# Antibody Fv swaps against a Planctomycetia cupin domain protein

The target was a cupin domain protein from Planctomycetia. Its site spanned several strands, their adjoining loops and both ends of the chain.

Target sequence: MAINHAPPAEIIHLQPLGAQIGSLKTHTLFKTDVMEAIRLVLPAGKQIAEHKAPGEITVQCLEGCVKFSVGETTHEMTAGDLLYLEAAQPHAVEALTDSSVLVTLILNKTH

Starting Fv: VH: QVQLVQSGAEVKKPGASVKVSCKAFGYTFTSSIMHWVRQAPGQGLEWVGWINAKDGDTNYAQKFQGRVTMTRDTSISTAYMELSRLRSDDTAVYYCARLYPAWKYFDIWGQGTMVTVSS VL: DIQMTQSPSSVSASVGDRVTIACRASESIYLSLNWYQQRPGKAPQLLIYASMILQSGVPSRFSGSGSGTDFTLTINSLQPEDFATYYCQQHTNGRTTFGGGTKLEIK

Co-folded model of the target and the binder:
């Protein structure tokens, strides 16, 4: 159960993982010099403590329900919900149900 | 495809100097910071320092300050680490490694260069 | 510099076992903790970055957790190819430190 980076121009299937949330782990989907995509795999109750991303990110809930905290504000996100954050904006995530989340990151600079 | 290739093993006497090279392939050399990490036989990893391939700026671990010099030649995509006043406890494998700046990990490592210091 | 204390220094386990390796930072590094595997005679290879993100090609029997100062690497259902030495690593303020390493021996 190892996931390799997707090659360019090939489809990444992001359908809900369903029961596989119990067996898969958070992993990289692809990484280039300028961007990275990560699938968060969050069993119910899983928390990612407050942290900062090294670039601008989009956060899109693919399945389930997560609490997404930015400063004092907490959002509940469900499938299809998307937000974006500026670089270095502190945030935290908690899965209220079995969830997966797509994070796309723009990496600072190409040089 | 992306790789770092280091110079061959060296045997030196105490008091001498050694210069290890690390040539980059498959990526833009000047877009990265090159680190050097050593490992004495049977021991753990020890950070030596880094050089910014673009501007030549360096930062050395305190233990090596005054004995290590890191340089690079951008025309041949090569970084160098020179360690002077060698002692027997400098015997180690010396690795170059590229730091991925977004997450601060080493994603590509050279194969290592064994430096043996013996009298 | 931030001190990284890694434990245990060695462990012997059987194929199929669960092994947990700990790493403690002398001050908070938030999630900025990376794990490497080093097989005998080889350079280290990245396993996990940002405490919990599996690098490309890393089997899901590996997992990482922790934040702040206390971090763990867990290997579920240990395989023969997992015998190696494991290192944690951080980089802040232009300086890198490694844990002392954990040698995993498999019967």
């Amino acid at each position: 159960m190892a996931i390799n980076h997707a090659p360019p121009a090939e489809i990444i299937h992001l359908q809900p993982l369903g029961a596989q949330i119990g067996s898969l782990k958070t992993h990289t989907l692809f990484k280039t010099d300028v961007m990275e995509a990560i699938r968060l795999v969050l069993p119910a109750g899983k928390q990612i403590a407050e942290h900062k991303a090294p670039g601008e990110i989009t956060v899109q809930c693919l399945e389930g329900c997560v609490k997404f905290s930015v400063g004092e504000t907490t959002h509940e996100m469900t499938a299809g919900d998307l937000l974006y954050l500026e670089a270095a904006q502190p945030h935290a995530v908690e899965a209220l149900t079995d969830s997966s989340v797509l994070v796309t990151l723009i990496l600072n600079k190409t040089h | 495809q992306v790789q770092l290739v280091q110079s061959g093993a060296e045997v030196k006497k105490p008091g001498a100097s050694v210069k290890v090279s690390c040539k980059a392939f498959g990526y833009t050399f000047t877009s990265s910071i090159m680190h050097w990490v050593r490992q004495a036989p049977g021991q753990g990893l020890e950070w030596v320092g880094w050089i910014n391939a673009k501007d030549g700026d360096t930062n050395y671990a305190q233990k090596f300050q005054g004995r290590v010099t890191m340089t690079r030649d951008t025309s041949i995509s090569t970084a160098y680490m020179e360690l002077s006043r060698l002692r027997s406890d400098d015997t180690a494998v010396y690795y170059c490694a590229r730091l991925y700046p977004a997450w601060k990990y080493f994603d590509i490592w050279g194969q290592g260069t064994m430096v043996t210091v013996s009298s | 510099d931030i001190q990284m204390t890694q434990s245990p220094s060695s462990v012997s386990a059987s194929v199929g076992d669960r092994v947990t390796i700990a790493c403690r930072a002398s001050e908070s590094i938030y999630l900025s903790l990376n794990w490497y595997q080093q097989r005998p005679g080889k350079a280290p290879q990245l396993l996990i970055y940002a405490s919990m993100i599996l690098q490309s090609g890393v089997p899901s029997r590996f997992s990482g957790s922790g934040s702040g100062t206390d971090f763990t690497l867990t290997i579920n259902s240990l395989q023969p190819e997992d015998f190696a030495t494991y290192y944690c690593q951080q980089h802040t303020n232009g300086r890198t430190t490694f844990g002392g390493g954990t040698k995993l021996e498999i019967k």

Structures and binding outcomes alike were computed, not measured. Numbering runs sequentially along each chain, and each candidate was compared with the reference, the best design up to that point.

## Light-chain Y49Q

For binding the target, light-chain Y49Q was predicted to be detrimental. Framework Tyr49 had hydrogen-bonded to target Thr28 and Glu36, and the candidate could not be placed reliably. The shorter, flexible glutamine probably could not hold those bonds.

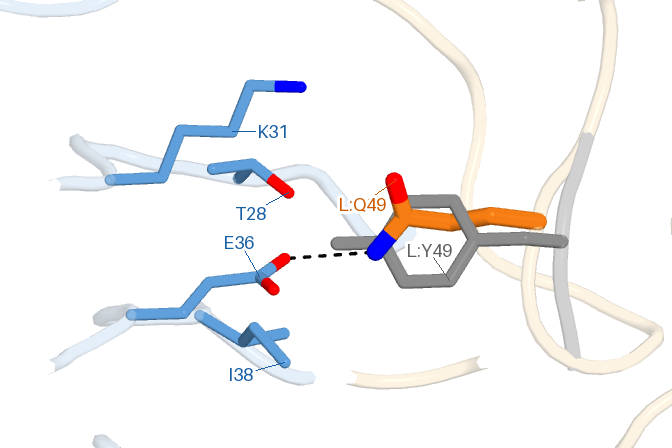
Light-chain Y49Q, old side chain gray and new orange, with target Thr28, Lys31, Glu36 and Ile38 in blue. These views use one predicted model apiece and draw its polar contacts as dashes; only those that persist from model to model count as bonds in the text.

## Heavy-chain Y100F/Y105R, light-chain Y49N

This candidate was a far weaker predicted hit than the reference, with no dependable pose. In CDR-H3, Tyr100 had rested against target Lys31 and Leu107, and Tyr105 had hydrogen-bonded to Lys31. Arginine may have repelled that lysine, though light-chain Tyr49 was also gone.

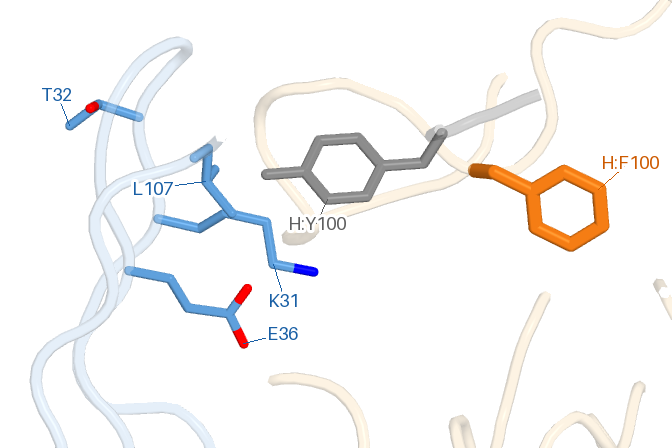
Heavy-chain Y100F overlaid on the earlier pose, with target Lys31 and Leu107.

## Heavy-chain A102G, light-chain M52F/Q55M

With these swaps, computed binding came out stronger, and all were carried forward. In CDR-L2, Phe52 kept methionine's contact with target Ile48 and added Thr26, while Met55 packed against Lys31, which glutamine had only grazed. Heavy-chain Gly102 eased off target Pro54 and Leu107, and heavy-chain Arg98 gained a salt bridge to target Asp33. Broader packing or a freer CDR-H3 may have helped, but no swap was isolated.

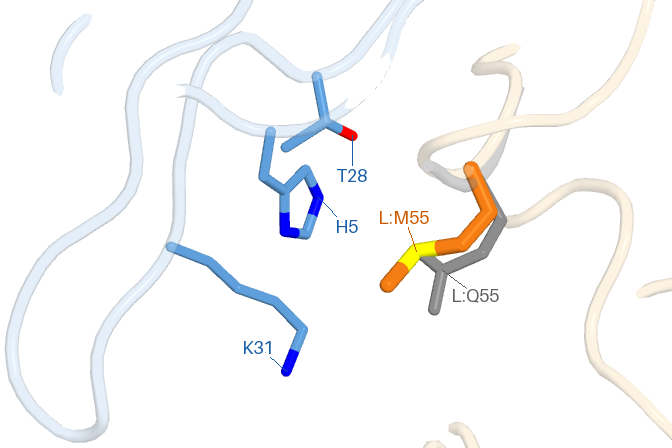
Light-chain Q55M with target His5, Thr28 and Lys31.

## Heavy-chain S31D/Y100L, light-chain L31F

These swaps were modelled as detrimental. CDR-L1 Phe31 extended leucine's contact with target His51 to Ile48 and Ala49, and heavy-chain Asp31 stayed peripheral. Heavy-chain Leu100, however, lost tyrosine's packing and its hydrogen bond to the target Thr32 backbone. Salt bridges to target Lys31 and Asp33 also disappeared.

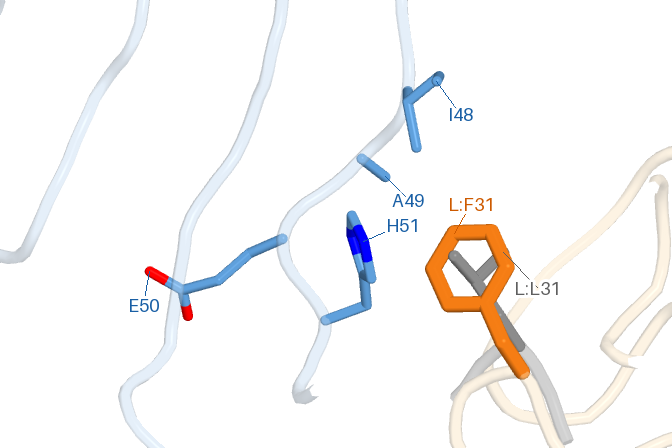
Light-chain L31F with target Ile48, Ala49 and His51.

## Light-chain L54Y

The binder with light-chain L54Y was a stronger predicted hit and became the reference. Like leucine, the CDR-L2 tyrosine lay against target Lys25 and bonded backbone to backbone with Thr26, though the bond with Thr28 was lost. The benefit may have been indirect, since heavy-chain Trp103 gained packing against target His51 and Ala53.

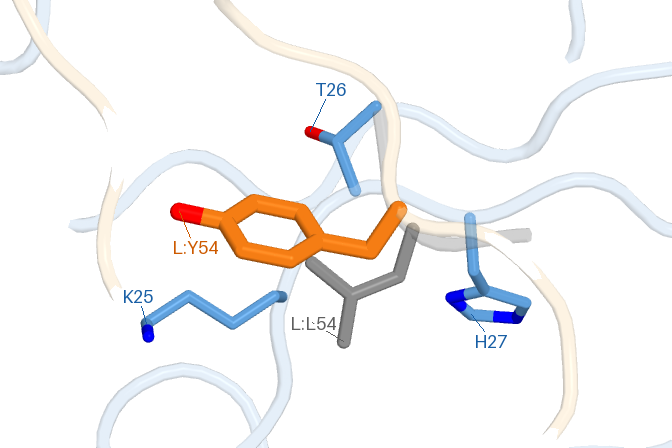
Light-chain L54Y with target Lys25, Thr26 and His27.

## Heavy-chain S31R/D55N/Y100T

With these swaps, predicted binding came out weaker than the reference's. Arg31 brought positive charge near target Lys109, and Asn55 remained outside the interface. Thr100 hydrogen-bonded to target Lys31 but gave up Thr32 and Leu107. The pose moved, and heavy-chain Trp103 lost its bond to target Glu36.

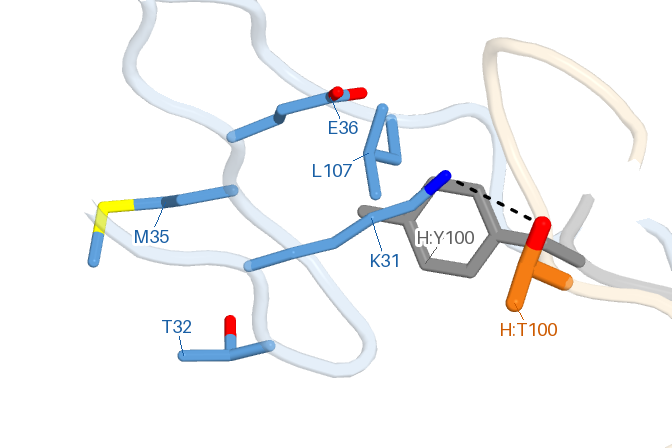
Heavy-chain Y100T with target Lys31, Thr32 and Leu107.

## Heavy-chain Y100T, light-chain Y30L/Y54L

This combination was predicted to be highly detrimental, and its placement was uncertain. It reversed the helpful light-chain Tyr54 swap and removed the heavy-chain ring lying against target Lys31 and Leu107. Light-chain Tyr30 had made no lasting contact.

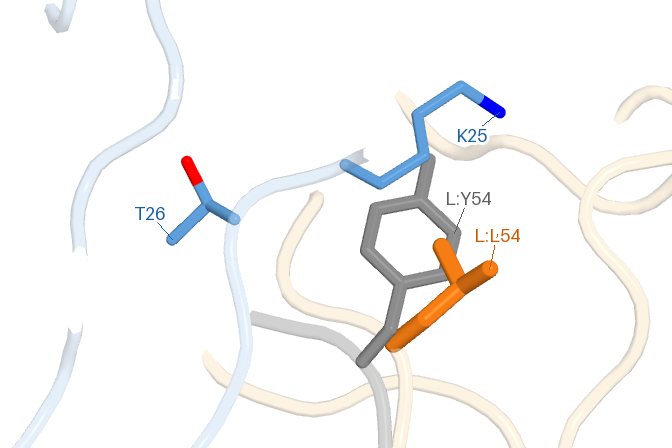
Light-chain Y54L overlaid on the earlier pose, with target Lys25 and Thr26.

## Heavy-chain L99A, light-chain Y30L/S32V

This candidate was a weaker hit in the models. None of the original residues had steadily touched the target, and light-chain Leu30 only brushed target Glu50, His51 and Lys52. Heavy-chain Trp103 lost target His51, perhaps through altered loop support, but the contacts offered no clear explanation.

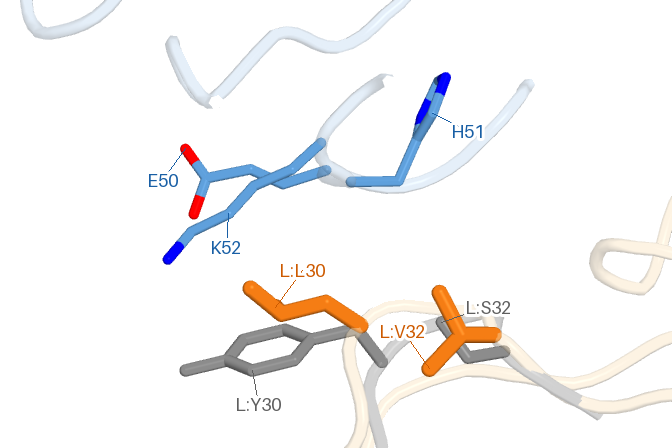
Light-chain Y30L/S32V with target Glu50, His51 and Lys52.

## Heavy-chain W103T, light-chain Y49V/Y54D

Here computed binding came out far weaker, without a reliable pose. CDR-H3 Trp103 had hydrogen-bonded to target Glu36 and covered His51, Ala53, Pro54 and Leu105, a surface probably too broad for threonine. The light-chain swaps also removed the hydroxyl bonding to target Thr28 and Glu36 and the ring beside Lys25.

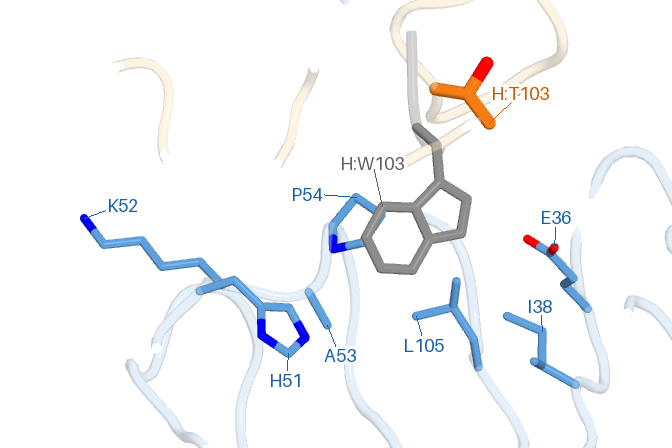
Heavy-chain W103T overlaid on the earlier pose, with target Glu36, His51, Pro54 and Leu105.

## Heavy-chain P101I/G102L, light-chain S56Y

For predicted binding, these swaps were strongly detrimental. Heavy-chain Ile101 and Leu102 added packing at target Leu107, but neighbouring Tyr100 lost that residue and Trp103 lost target His51, suggesting crowding. Light-chain Tyr56 still touched target Asn4 but lacked serine's hydrogen bonds to the Ile3 and Asn4 backbone.

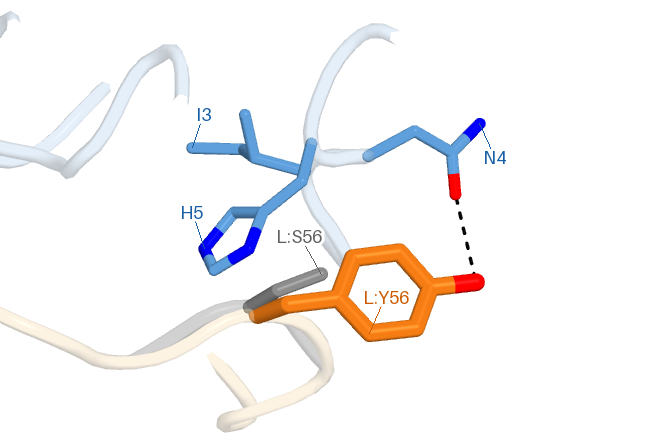
Light-chain S56Y with target Ile3, Asn4 and His5.

## Heavy-chain G102A, light-chain S51A/F52M

This binder was a much weaker predicted hit. Light-chain Met52 retained target Thr26 and Ile48, and position 51 stayed out of contact. Heavy-chain Ala102 pressed against target Pro54 and Leu107 while Trp103 lost target His51 and Ala53, so even an added methyl may have unsettled the tryptophan.

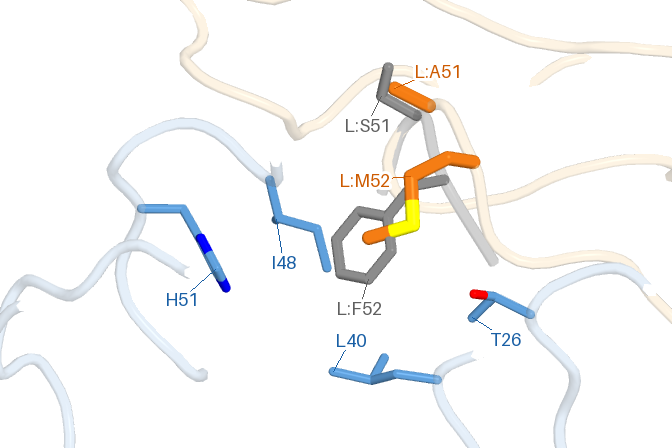
Light-chain S51A/F52M with target Thr26, Leu40 and Ile48.

## Heavy-chain K104N, light-chain Y49H/I53Q

With these swaps, modelled binding came out far weaker, and no trustworthy pose emerged. Polar glutamine probably suited target Ile38 less than light-chain Ile53 had, and histidine may have fallen short of Tyr49's partners. Heavy-chain Lys104 had only skimmed target His111.

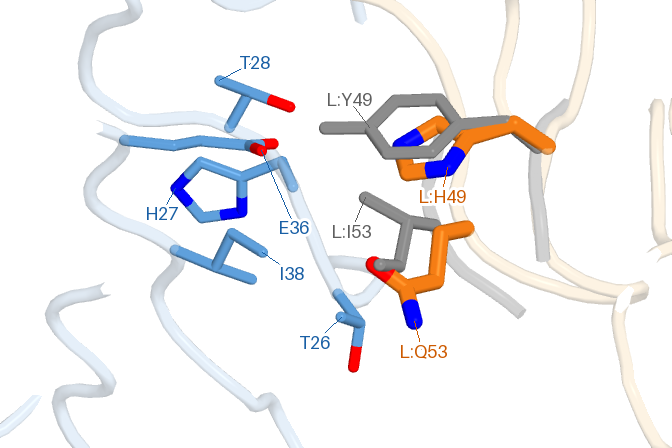
Light-chain Y49H/I53Q overlaid on the earlier pose, with target Thr28, Glu36 and Ile38.

## Heavy-chain S31D/Y100L/G102A

This set was predicted to be detrimental. Asp31 made no stable contact, Leu100 kept target Lys31 but lost Thr32 and Leu107, and Ala102 settled against target Pro54. The pose changed, and heavy-chain Trp103 again parted from target His51.

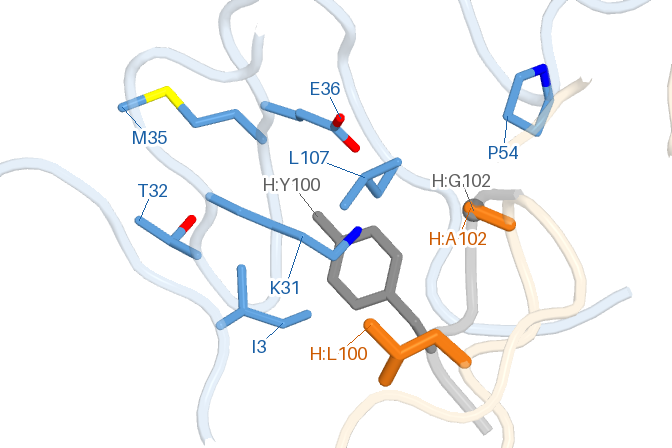
Heavy-chain Y100L/G102A with target Lys31, Pro54 and Leu107.

## Heavy-chain S31R

The binder with heavy-chain S31R was a comparable predicted hit, and the reference stood. This CDR-H1 position traded a glancing contact with target Asp33 for equally faint ones with Val34 and Thr110, consistent with a tolerant rim position.

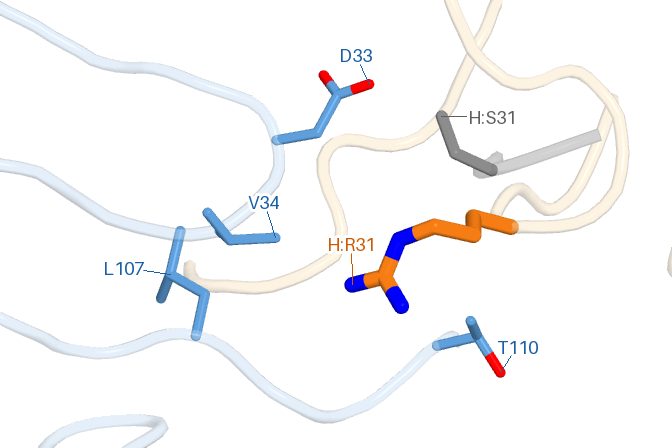
Heavy-chain S31R with target Asp33, Val34 and Thr110.

## Heavy-chain I33N, light-chain F52A/S56L

Predicted binding came out far weaker with these swaps. Light-chain Ala52 lost phenylalanine's packing against target Ile48 and scarcely reached Thr26. Light-chain Leu56 lay against target Ile3 and Asn4 but had no hydroxyl for their backbone. Heavy-chain position 33 remained clear of the target.

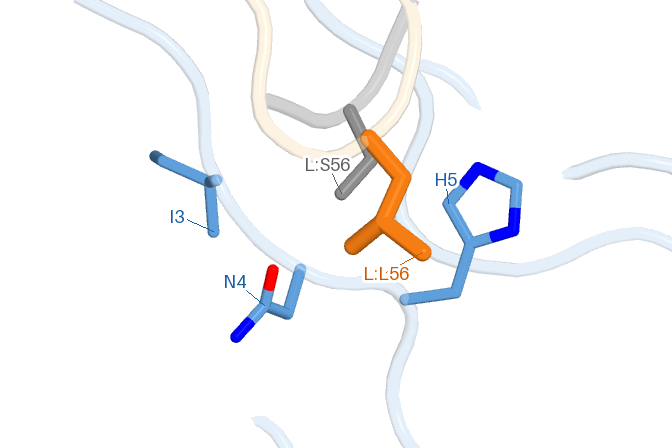
Light-chain S56L with target Ile3, Asn4 and His5.

## Heavy-chain K104T

Heavy-chain K104T was computed to be highly detrimental. Losing lysine's faint contact with target His111 hardly explained so large a drop. However, adjacent Trp103 lost target His51 and Ala53, and light-chain Tyr49 lost packing against target Glu36, so the branched threonine may have distorted CDR-H3.

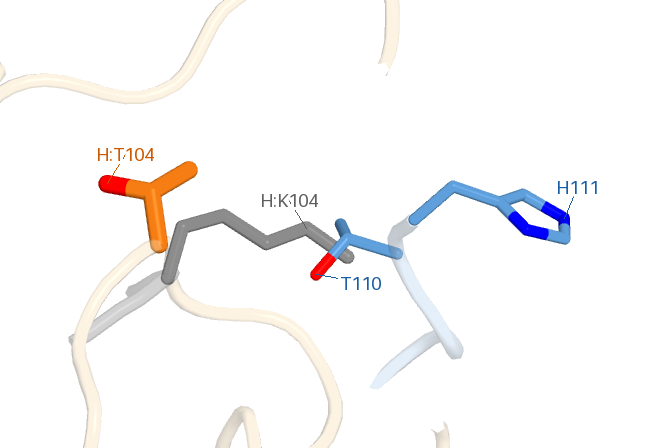
Heavy-chain K104T with target Thr110 and His111.

## Heavy-chain Y100I

This candidate was a comparable predicted hit and was not kept. Isoleucine held on to target Lys31 but lost Leu107 and the Thr32 backbone bond, and salt bridges to target Lys31 and Asp33 vanished. Those contacts were apparently dispensable here, which cautioned against blaming earlier declines on the loss of Tyr100 alone.

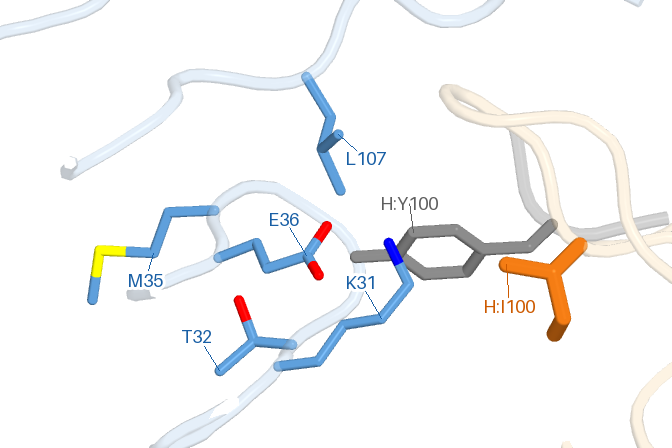
Heavy-chain Y100I with target Lys31, Thr32 and Leu107.

## Heavy-chain P101S, light-chain Y30L/T96S

With these swaps, predicted binding came out stronger, and all were kept. Heavy-chain Ser101 lightly touched target Asn108, Lys109 and Thr110, where proline had grazed Asp33 and Leu107. Light-chain Leu30 brushed target Glu50, and Ser96 made no steady contact. Heavy-chain Tyr100 gained a hydrogen bond to target Glu36, and Lys104 bonded to the side chain and backbone of target Thr110. Removing proline may have let CDR-H3 reach the target's tail, but that swap was not tested alone.

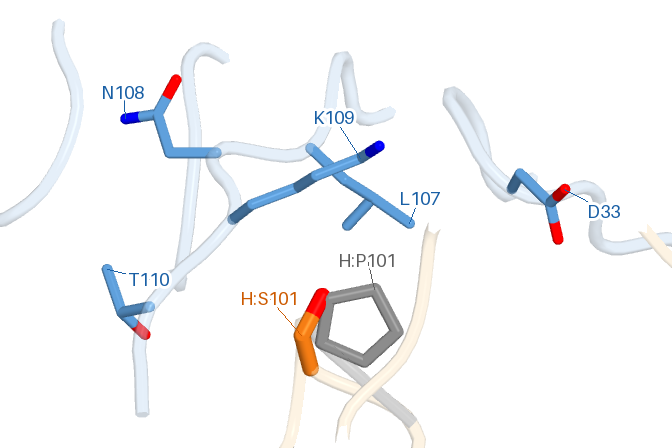
Heavy-chain P101S with target Asn108, Lys109 and Thr110.

## Final design

The best design carried heavy-chain P101S/A102G and light-chain Y30L/M52F/L54Y/Q55M/T96S. It was predicted to bind far better than the start, through a confidently modelled interface.

Final Fv: VH: QVQLVQSGAEVKKPGASVKVSCKAFGYTFTSSIMHWVRQAPGQGLEWVGWINAKDGDTNYAQKFQGRVTMTRDTSISTAYMELSRLRSDDTAVYYCARLYSGWKYFDIWGQGTMVTVSS VL: DIQMTQSPSSVSASVGDRVTIACRASESILLSLNWYQQRPGKAPQLLIYASFIYMSGVPSRFSGSGSGTDFTLTINSLQPEDFATYYCQQHTNGRSTFGGGTKLEIK

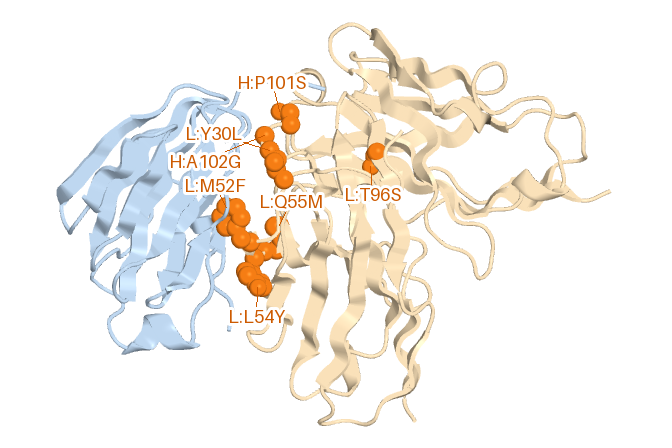
The final complex, target pale blue and binder pale orange, with side chains changed from the start as orange spheres.

## What the predictions favored

The predictions favored an interface carried by CDR-H3, CDR-L2 and the adjoining framework. Heavy-chain Trp103 and light-chain Tyr49 supplied aromatic hydrogen-bond donors for target Glu36, and every candidate replacing either fared worse.

On the light chain, the models preferred aromatics at 52 and 54 beside target Ile48 and Lys25, hydrophobic Ile53 against target Ile38, and small, polar Ser56 for the target's N-terminal backbone. On the heavy chain, they preferred Gly102 and Lys104 flanking the tryptophan, possibly helped by Ser101, while position 100 accepted tyrosine or isoleucine against target Lys31.

They disfavored threonine at heavy-chain 104 and, on evidence from combined swaps only, bulk at heavy-chain 102, a small residue at light-chain 52 and large hydrophobic residues at light-chain 56.